# Tuning a nanobody against a sigma-70 region 2 domain

The target was an RNA polymerase sigma-70 region 2 domain-containing protein from Eubacteriales. Its site was mostly helical, mixing acidic and polar side chains with hydrophobic and basic ones.

Target sequence: MKPPLKMLIEKYRNNLYTAAFNVCKNAQDAEDVVQDTFLQYWSQKKEFETEQHIRAWLLRVAINKAKNKNNTFFQAKRVPAGGLYGNPGLPVGGVVRIV

Starting nanobody sequence: EVQLLESGGGLVQAGDSLRLSCAASGRTFIIYAIGWFRQAPGKEREFVAAIRWLSGRTYYADSVKGRFTISRDNAKNTVYLQMNSLKPEDTAIYYCAAIVRYNPSDYFTPETFDYWGQGTQVTVSS

Co-folded model of the target and the binder:
């Protein structure tokens, strides 16, 4: 089964946010995790047997993404607050390619 | 499907400010991010700024940091680009664009954007 994405967002977004925030401890990161999780669900071709399987998949993916937000390797790919603009030792590319 | 409509362009003097608007309609719940690009005559389309739809996290090209601010009003499905301290080199057609795909690379190139507005002209005279 593959229910409409809008229905899944309305039903599960707060649950995903709470789970993600409990792991990454950052509201903006948790919002990004929630959005990324739903869009990854939408872009894949896999169909699930039940809505309970979909819920479990959404939660697992959200928690894993939140753990990755804590990983300094992935955070190093994000332009720091001073980024390319504020760091005089880095090349200034003019394009923000990081989360 | 997502539709984008830019507004707010015009002719101004160097040092002036303008605010561009990008009104999104259609299936806006699938929007990953909204971005602004610009294209000056004879040049390639370049990234200006982007905002993540849900979190409001912002991104800027180095050439506009400190002068331009991107923001959103999700109640109106509208993204704004506040352009301050405008310079003649900011003269371009400004395009609003939307990503509706999961984008784990977080790259903001023209290829990553799925929907485009028609553009609005910004002209900055000296």
């Amino acid at each position: 089964m593959k229910p409409p994405l809008k229905m899944l967002i309305e039903k599960y977004r707060n649950n995903l946010y709470t789970a993600a925030f409990n792991v990454c401890k950052n509201a903006q990161d948790a919002e990004d995790v929630v959005q990324d999780t739903f869009l990854q669900y939408w872009s894949q071709k896999k169909e699930f047997e039940t809505e309970q399987h979909i819920r479990a998949w959404l939660l697992r993916v959200a928690i894993n993404k939140a753990k990755n937000k804590n990983n300094t390797f992935f955070q190093a790919k994000r332009v720091p607050a001073g980024g390319l603009y504020g760091n005089p030792g880095l090349p200034v590319g003019g394009v923000v390619r990081i989360v | 499907e997502v539709q984008l409509l830019e507004s707010g362009g015009g002719l101004v003097q160097a040092g002036d400010s303008l605010r561009l608007s990008c009104a999104a309609s259609g299936r806006t719940f699938i929007i990953y991010a909204i971005g602004w690009f610009r294209q000056a005559p004879g040049k390639e389309r370049e990234f200006v700024a982007a905002i993540r739809w849900l979190s409001g996290r912002t991104y800027y090209a180095d050439s506009v940091k400190g002068r331009f601010t991107i923001s959103r009003d999700n109640a109106k499905n509208t993204v704004y680009l506040q352009m301050n301290s405008l310079k003649p080199e900011d003269t371009a057609i400004y395009y609003c664009a939307a990503i509706v795909r999961y984008n784990p690379s977080d790259y903001f190139t023209p290829e990553t954007f799925d929907y485009w507005g028609q553009g609005t002209q910004v002209t900055v005279s000296s």

Residues are numbered sequentially along each chain, without an antibody scheme. At the start, the binder's CDR1 loop lay against target Leu5, Lys6, Gln35 and Leu39. CDR2 covered target Gln28 to Asp36, and CDR3 reached target Asp36, Leu39, Gln40 and Lys65.

All structures and outcomes here were computed, and none was measured in an experiment. Each mutant carried one or two swaps in the binder and was compared with the baseline, the best design up to that point.

## Mutant 1: Phe29Tyr and Pro104Arg

The sequence containing Phe29Tyr and Pro104Arg was predicted to bind more tightly and became the baseline. In CDR1, Tyr29 kept phenylalanine's contacts with target Leu5 and Lys6 and added Ile9. In CDR3, Pro104 had no steady partner, and Arg104 landed near the like charge of target Lys65.

As the pose shifted, binder Leu54 reached target Val34, while binder Tyr32 lost a backbone hydrogen bond to target Gln35. The extra packing may explain the gain, but neither swap was tested alone.

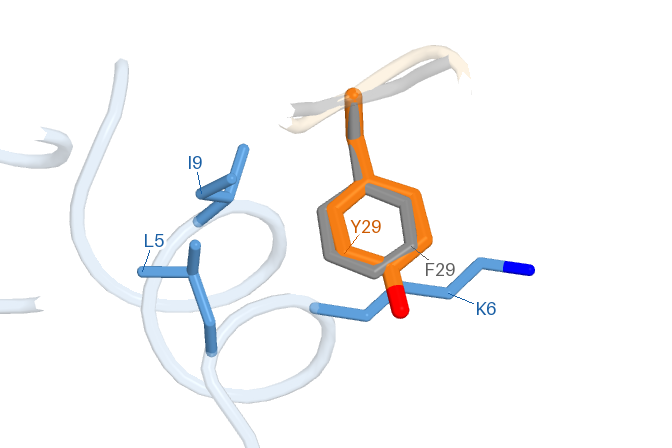
Phe29Tyr beside target Leu5, Lys6 and Ile9, with the old binder laid onto the new pose, the old side chain gray, the new one orange and target residues blue. Throughout, dashed lines are the polar contacts of just the one model drawn; the discussion ignores those that don't recur across predictions.

## Mutant 2: Phe113Met

Phe113Met was expected to weaken binding and was dropped. Neither side chain made steady target contact from this CDR3 position, so the contacts did not explain the loss, although the pose moved.

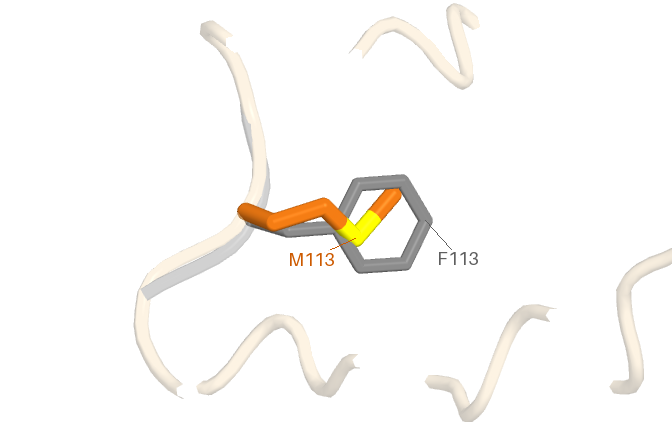
Phe113Met, with the old binder laid onto the new pose and no target residue close enough to draw.

## Mutant 3: Gly56Tyr and Arg57Pro

Introduced into the baseline, Gly56Tyr and Arg57Pro produced a large loss in predicted binding. In CDR2, Gly56 had only grazed target Gln28, but Arg57 had hydrogen-bonded to it and formed salt bridges with target Asp29 and Asp32. The mutant could not be placed reliably. Losing the positive charge could have hurt, as could restricting the loop's backbone.

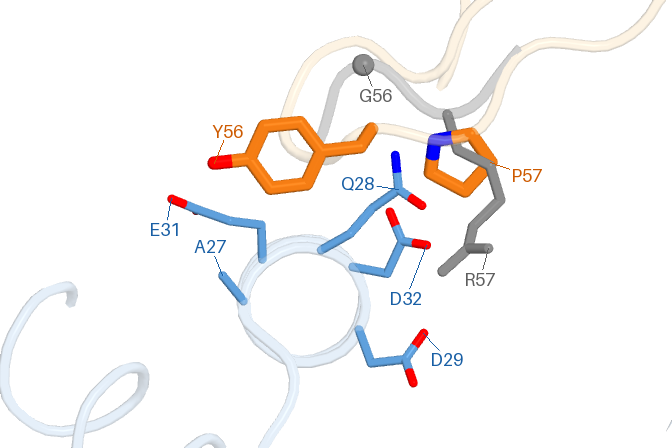
Gly56Tyr and Arg57Pro laid onto the earlier pose, near target Gln28, Asp29, Glu31 and Asp32.

## Mutant 4: Arg57Ser and Tyr102Leu

The sequence containing Arg57Ser and Tyr102Leu was modelled as binding far more loosely, with no dependable pose. Serine lacked the charge for Arg57's salt bridges. In CDR3, Tyr102 had rested against target Asp36, Leu39 and Gln40 and hydrogen-bonded to target Lys65, and leucine offered neither its ring nor its hydroxyl. Either swap could have been responsible.

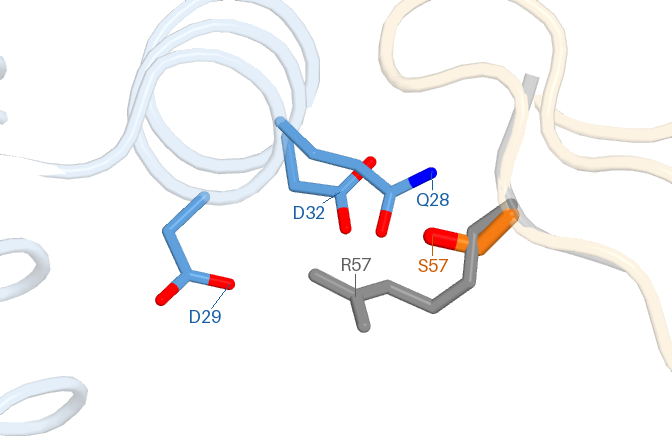
Arg57Ser laid onto the earlier pose, beside target Gln28, Asp29 and Asp32.

## Mutant 5: Tyr32Pro and Leu54Met

The prediction was that Tyr32Pro and Leu54Met weakened binding greatly. In CDR1, Pro32 kept tyrosine's contact with target Leu39 and added packing and a backbone hydrogen bond to target Gln35. In CDR2, Leu54 had touched target Arg13, Glu31, Val34 and Gln35, whereas Met54 held only Gln35, adding a backbone hydrogen bond.

In the shifted pose, binder Arg52 lost its hydrogen bond to target Gln35, and binder Ser55 and Tyr102 lost some packing. These losses apparently outweighed the new contacts.

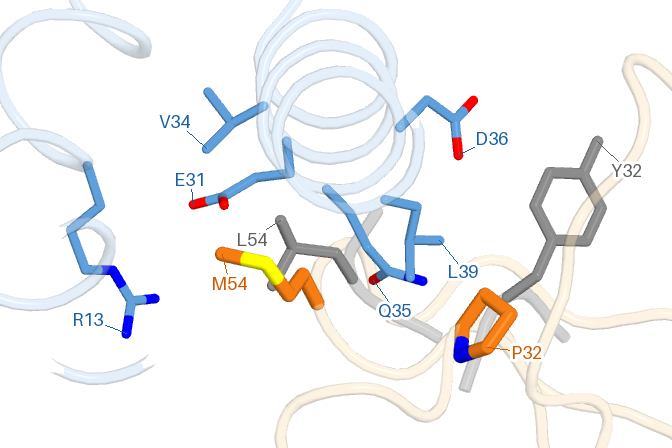
Tyr32Pro and Leu54Met among target Arg13, Glu31, Val34, Gln35, Asp36 and Leu39.

## Mutant 6: Tyr29Phe and Ile30Asn

Added to the baseline, Tyr29Phe and Ile30Asn caused a steep fall in computed binding and left the pose uncertain. Binder Tyr29 had leaned on target Leu5, Lys6 and Ile9, while its neighbour Ile30 had brushed target Leu5, Leu39 and Trp42. Phe29 merely restored the starting residue, so a polar asparagine in hydrophobic surroundings was a plausible, though unproven, cause.

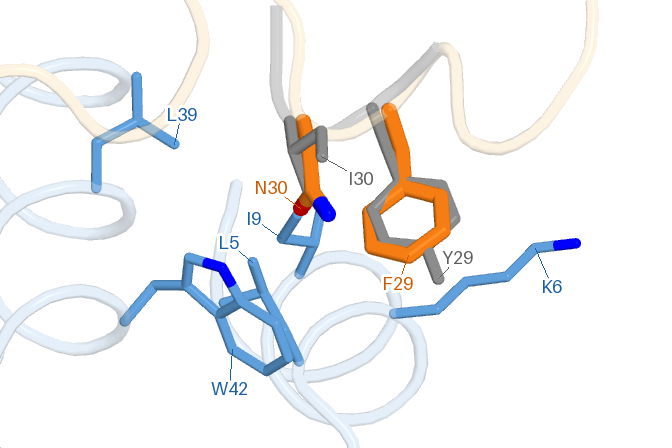
Tyr29Phe and Ile30Asn laid onto the earlier pose, with target Leu5, Lys6, Ile9, Leu39 and Trp42.

## Mutant 7: Tyr102Arg

The sequence containing Tyr102Arg was predicted to bind more loosely. Arginine gave up tyrosine's contacts with target Asp36, Leu39, Gln40 and Lys65 and touched target Ile98 instead. CDR1 gained contacts as the pose moved, but binder Leu54 lost target Val34. An aromatic ring seemed to suit this surface better than a flexible, charged chain, despite the nearby aspartate.

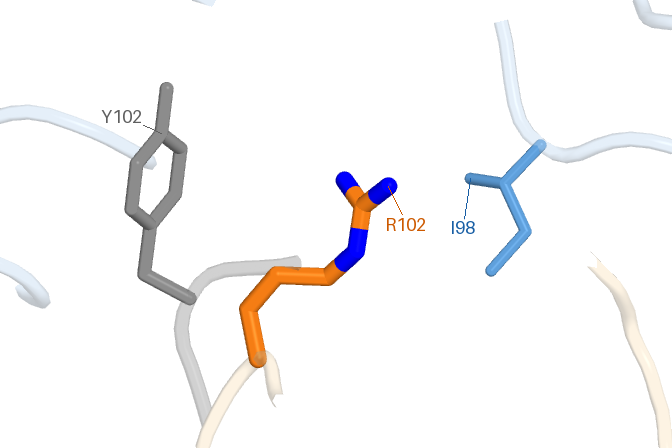
Tyr102Arg beside target Ile98, with the old binder laid onto the new pose.

## Mutant 8: Leu54Phe and Ile99Asp

Leu54Phe and Ile99Asp were expected to strengthen binding, and both joined the baseline. Binder Phe54 kept target Arg13, Val34 and Gln35 and traded Glu31 for the hydrophobic Ile9 and Phe38. The pose adjusted, restoring binder Tyr32's backbone hydrogen bond to target Gln35 and giving binder Tyr102 a hydrogen bond to target Gln40.

CDR3 position 99 had no steady target contact before or after. The larger ring at 54 was therefore the likelier contributor, though it was never isolated.

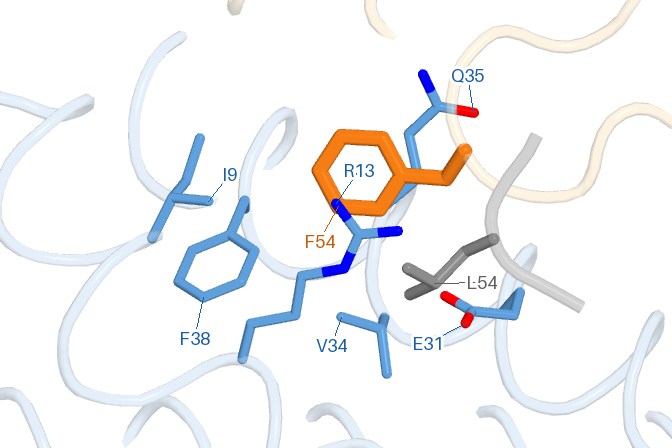
Leu54Phe among target Ile9, Arg13, Glu31, Val34, Gln35 and Phe38.

## Mutant 9: Phe54Tyr and Tyr59Val

Introduced into the new baseline, Phe54Tyr and Tyr59Val produced a large predicted loss in binding. Binder Tyr54 retained target Arg13 and Gln35 but lost Ile9, Val34 and Phe38, suggesting that its hydroxyl fitted this hydrophobic patch poorly. The pose shifted, and Val59 in CDR2 touched target Phe74 where tyrosine had lacked a steady partner, so that swap may also have mattered.

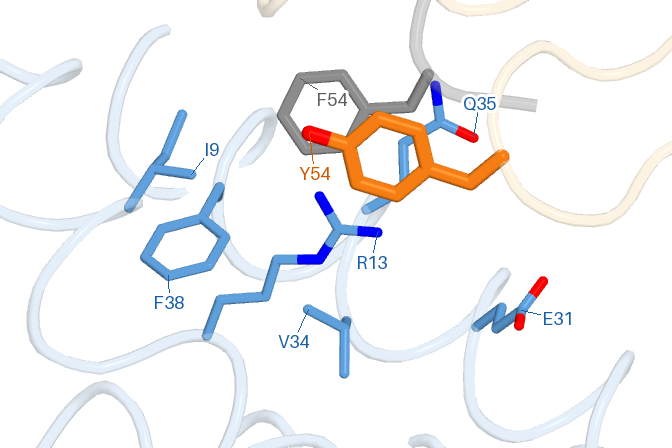
Phe54Tyr with target Ile9, Arg13, Glu31, Val34, Gln35 and Phe38.

## Mutant 10: Tyr59Phe and Phe108Asn

With Tyr59Phe and Phe108Asn, the nanobody was computed to bind more loosely. Neither position, in CDR2 and CDR3 respectively, touched the target consistently before or after. The pose changed, but the contacts offered no explanation.

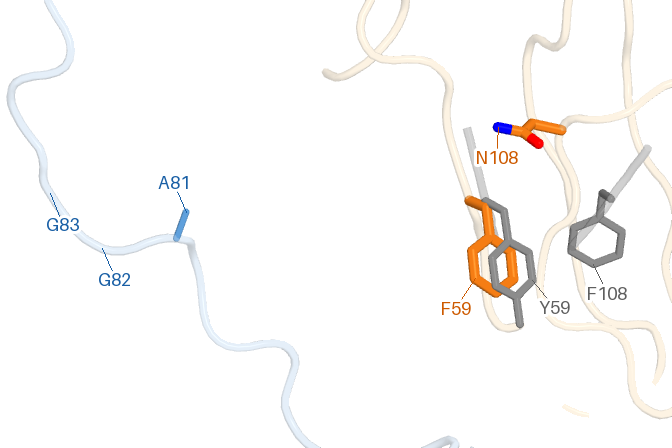
Tyr59Phe and Phe108Asn with target Ala81, Gly82 and Gly83.

## Mutant 11: Tyr29Leu and Arg57Gln

Tyr29Leu and Arg57Gln were predicted to weaken binding sharply, and no trustworthy pose emerged. Leucine removed the ring that had rested on target Leu5 and Lys6. Glutamine could still form hydrogen bonds but could not replace the salt bridges to target Asp29 and Asp32, which again pointed to a need for charge at binder position 57.

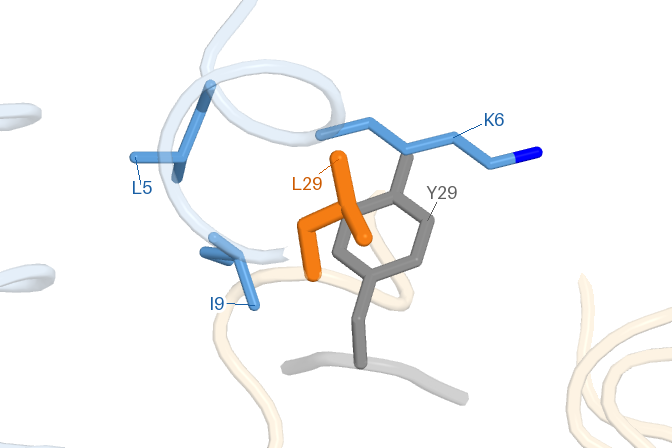
Tyr29Leu beside target Leu5, Lys6 and Ile9.

## Mutant 12: Arg104Tyr

Placed in the baseline, Arg104Tyr produced a loss in modelled binding. Neither residue had a steady target partner at this CDR3 position. The pose moved, and direct contacts left the result unexplained.

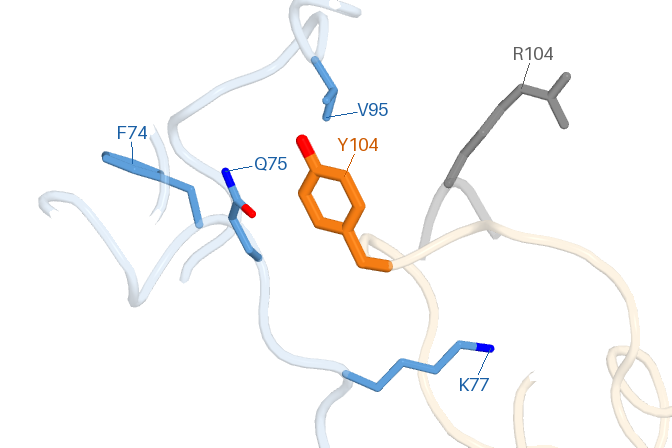
Arg104Tyr with target Phe74, Gln75, Lys77 and Val95, the old binder laid onto the new pose.

## Mutant 13: Arg52Leu and Tyr107Phe

The sequence containing Arg52Leu and Tyr107Phe was predicted to bind much more loosely, and its placement was uncertain. Arg52 in CDR2 had formed salt bridges with target Asp32 and Asp36 and a hydrogen bond with target Gln35, none of which a leucine side chain could supply. That probably cost more than removing the hydroxyl of Tyr107, a CDR3 residue that had touched target Val79.

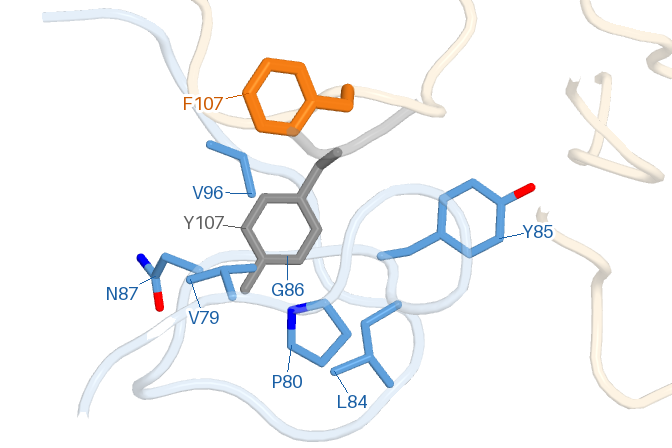
Tyr107Phe laid onto the earlier pose, near target residues including Val79, Pro80, Leu84 and Tyr85.

## Mutant 14: Tyr59Pro and Ser105Gly

Tyr59Pro and Ser105Gly were expected to weaken binding severely, and gave no convincing pose. Neither original residue had held steady target contact, so lost contacts were no explanation. Proline might have distorted the CDR2 backbone, or glycine might have loosened CDR3.

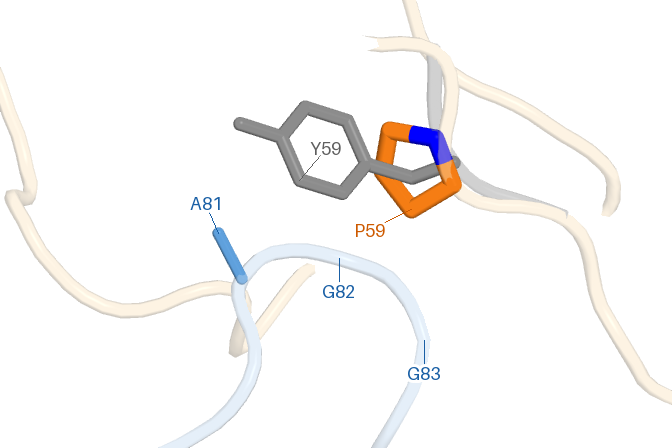
Tyr59Pro laid onto the earlier pose, near target Ala81, Gly82 and Gly83.

## Mutant 15: Tyr32Arg

Introduced into the baseline, Tyr32Arg produced a gain in predicted binding and was carried forward. Arginine preserved the backbone hydrogen bond to target Gln35 and the packing against target Leu39, and added a salt bridge to target Asp36.

In the adjusted pose, binder Arg52 gained a hydrogen bond to the backbone of target Asp32. Binder Tyr102 reached target Ser43 but lost its hydrogen bonds, and binder Tyr29 left target Lys6. The new charge pair plausibly tipped the balance.

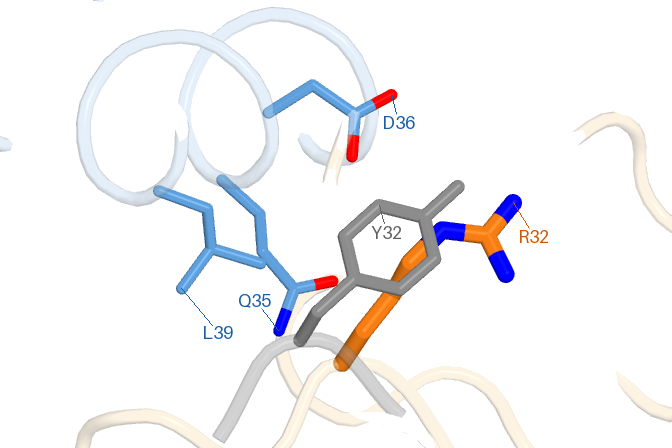
Tyr32Arg beside target Gln35, Asp36 and Leu39.

## Mutant 16: Arg57Val

The sequence containing Arg57Val was computed to bind far more loosely. Valine still touched target Gln28 but lost the hydrogen bond to it and the salt bridges to target Asp29 and Asp32. Removing a like charge near target Lys69 did not compensate. This lone swap isolated the importance of binder Arg57, which the paired swaps had only suggested.

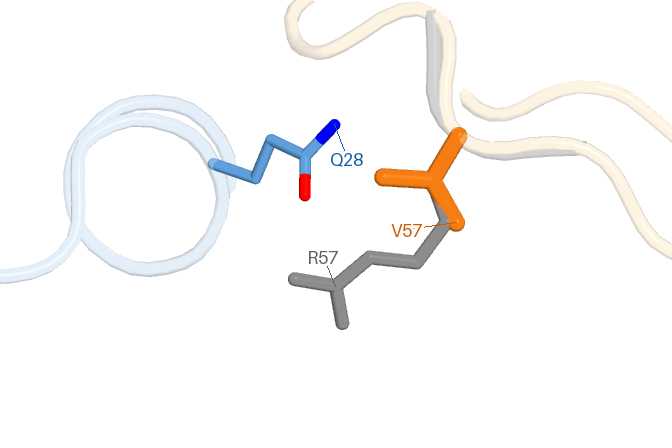
Arg57Val beside target Gln28, with the old binder laid onto the new pose.

## Mutant 17: Ser55Thr and Thr109Ser

The prediction was that Ser55Thr and Thr109Ser weakened binding greatly, leaving the pose unresolved. Ser55 in CDR2 had sat against target Gln28 and hydrogen-bonded to target Asp32, while Thr109 in CDR3 had no steady partner. Threonine's extra methyl may have crowded position 55, although the second swap could not be ruled out.

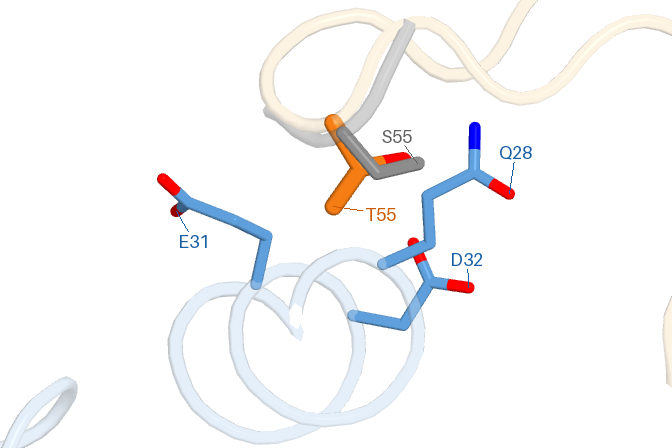
Ser55Thr laid onto the earlier pose, near target Gln28, Glu31 and Asp32.

## What this target wants from a binder

Mutant 15 was the best design, with a confidently modelled interface and far better predicted binding than the start. It carried Phe29Tyr, Tyr32Arg, Leu54Phe, Ile99Asp and Pro104Arg.

Final sequence: EVQLLESGGGLVQAGDSLRLSCAASGRTYIIRAIGWFRQAPGKEREFVAAIRWFSGRTYYADSVKGRFTISRDNAKNTVYLQMNSLKPEDTAIYYCAADVRYNRSDYFTPETFDYWGQGTQVTVSS

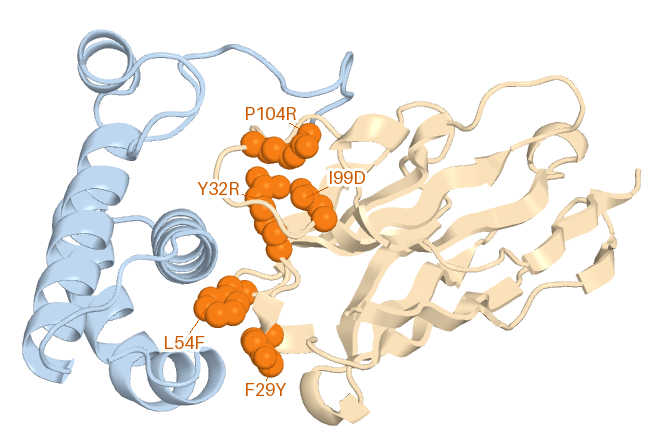
The final complex, with the target pale blue, the binder pale orange and side chains that differ from the start as orange spheres.

The predictions favored arginines at binder positions 32, 52 and 57, facing the acidic stretch of target Asp29, Asp32 and Asp36. Single swaps supported 32 and 57 directly. They also favored a small serine at binder position 55 to hydrogen-bond with target Asp32, alongside backbone hydrogen bonds from binder positions 31 and 32 to target Gln35.

Around that polar centre, they favored aromatic and hydrophobic packing: binder Phe54 against target Ile9 and Val34, binder Tyr102 across target Leu39 and Gln40, and binder Tyr29 and Ile30 by target Leu5 and Trp42. Of these, only position 102 was tested alone.

The predictions argued most clearly against removing binder Arg57 or putting arginine at 102. Paired swaps also cautioned against leucine at 52, methionine or tyrosine at 54, asparagine at 30, threonine at 55 and new prolines in CDR1 or CDR2. Even binder Arg104 and Phe113, which had no steady target contact, were better left in place.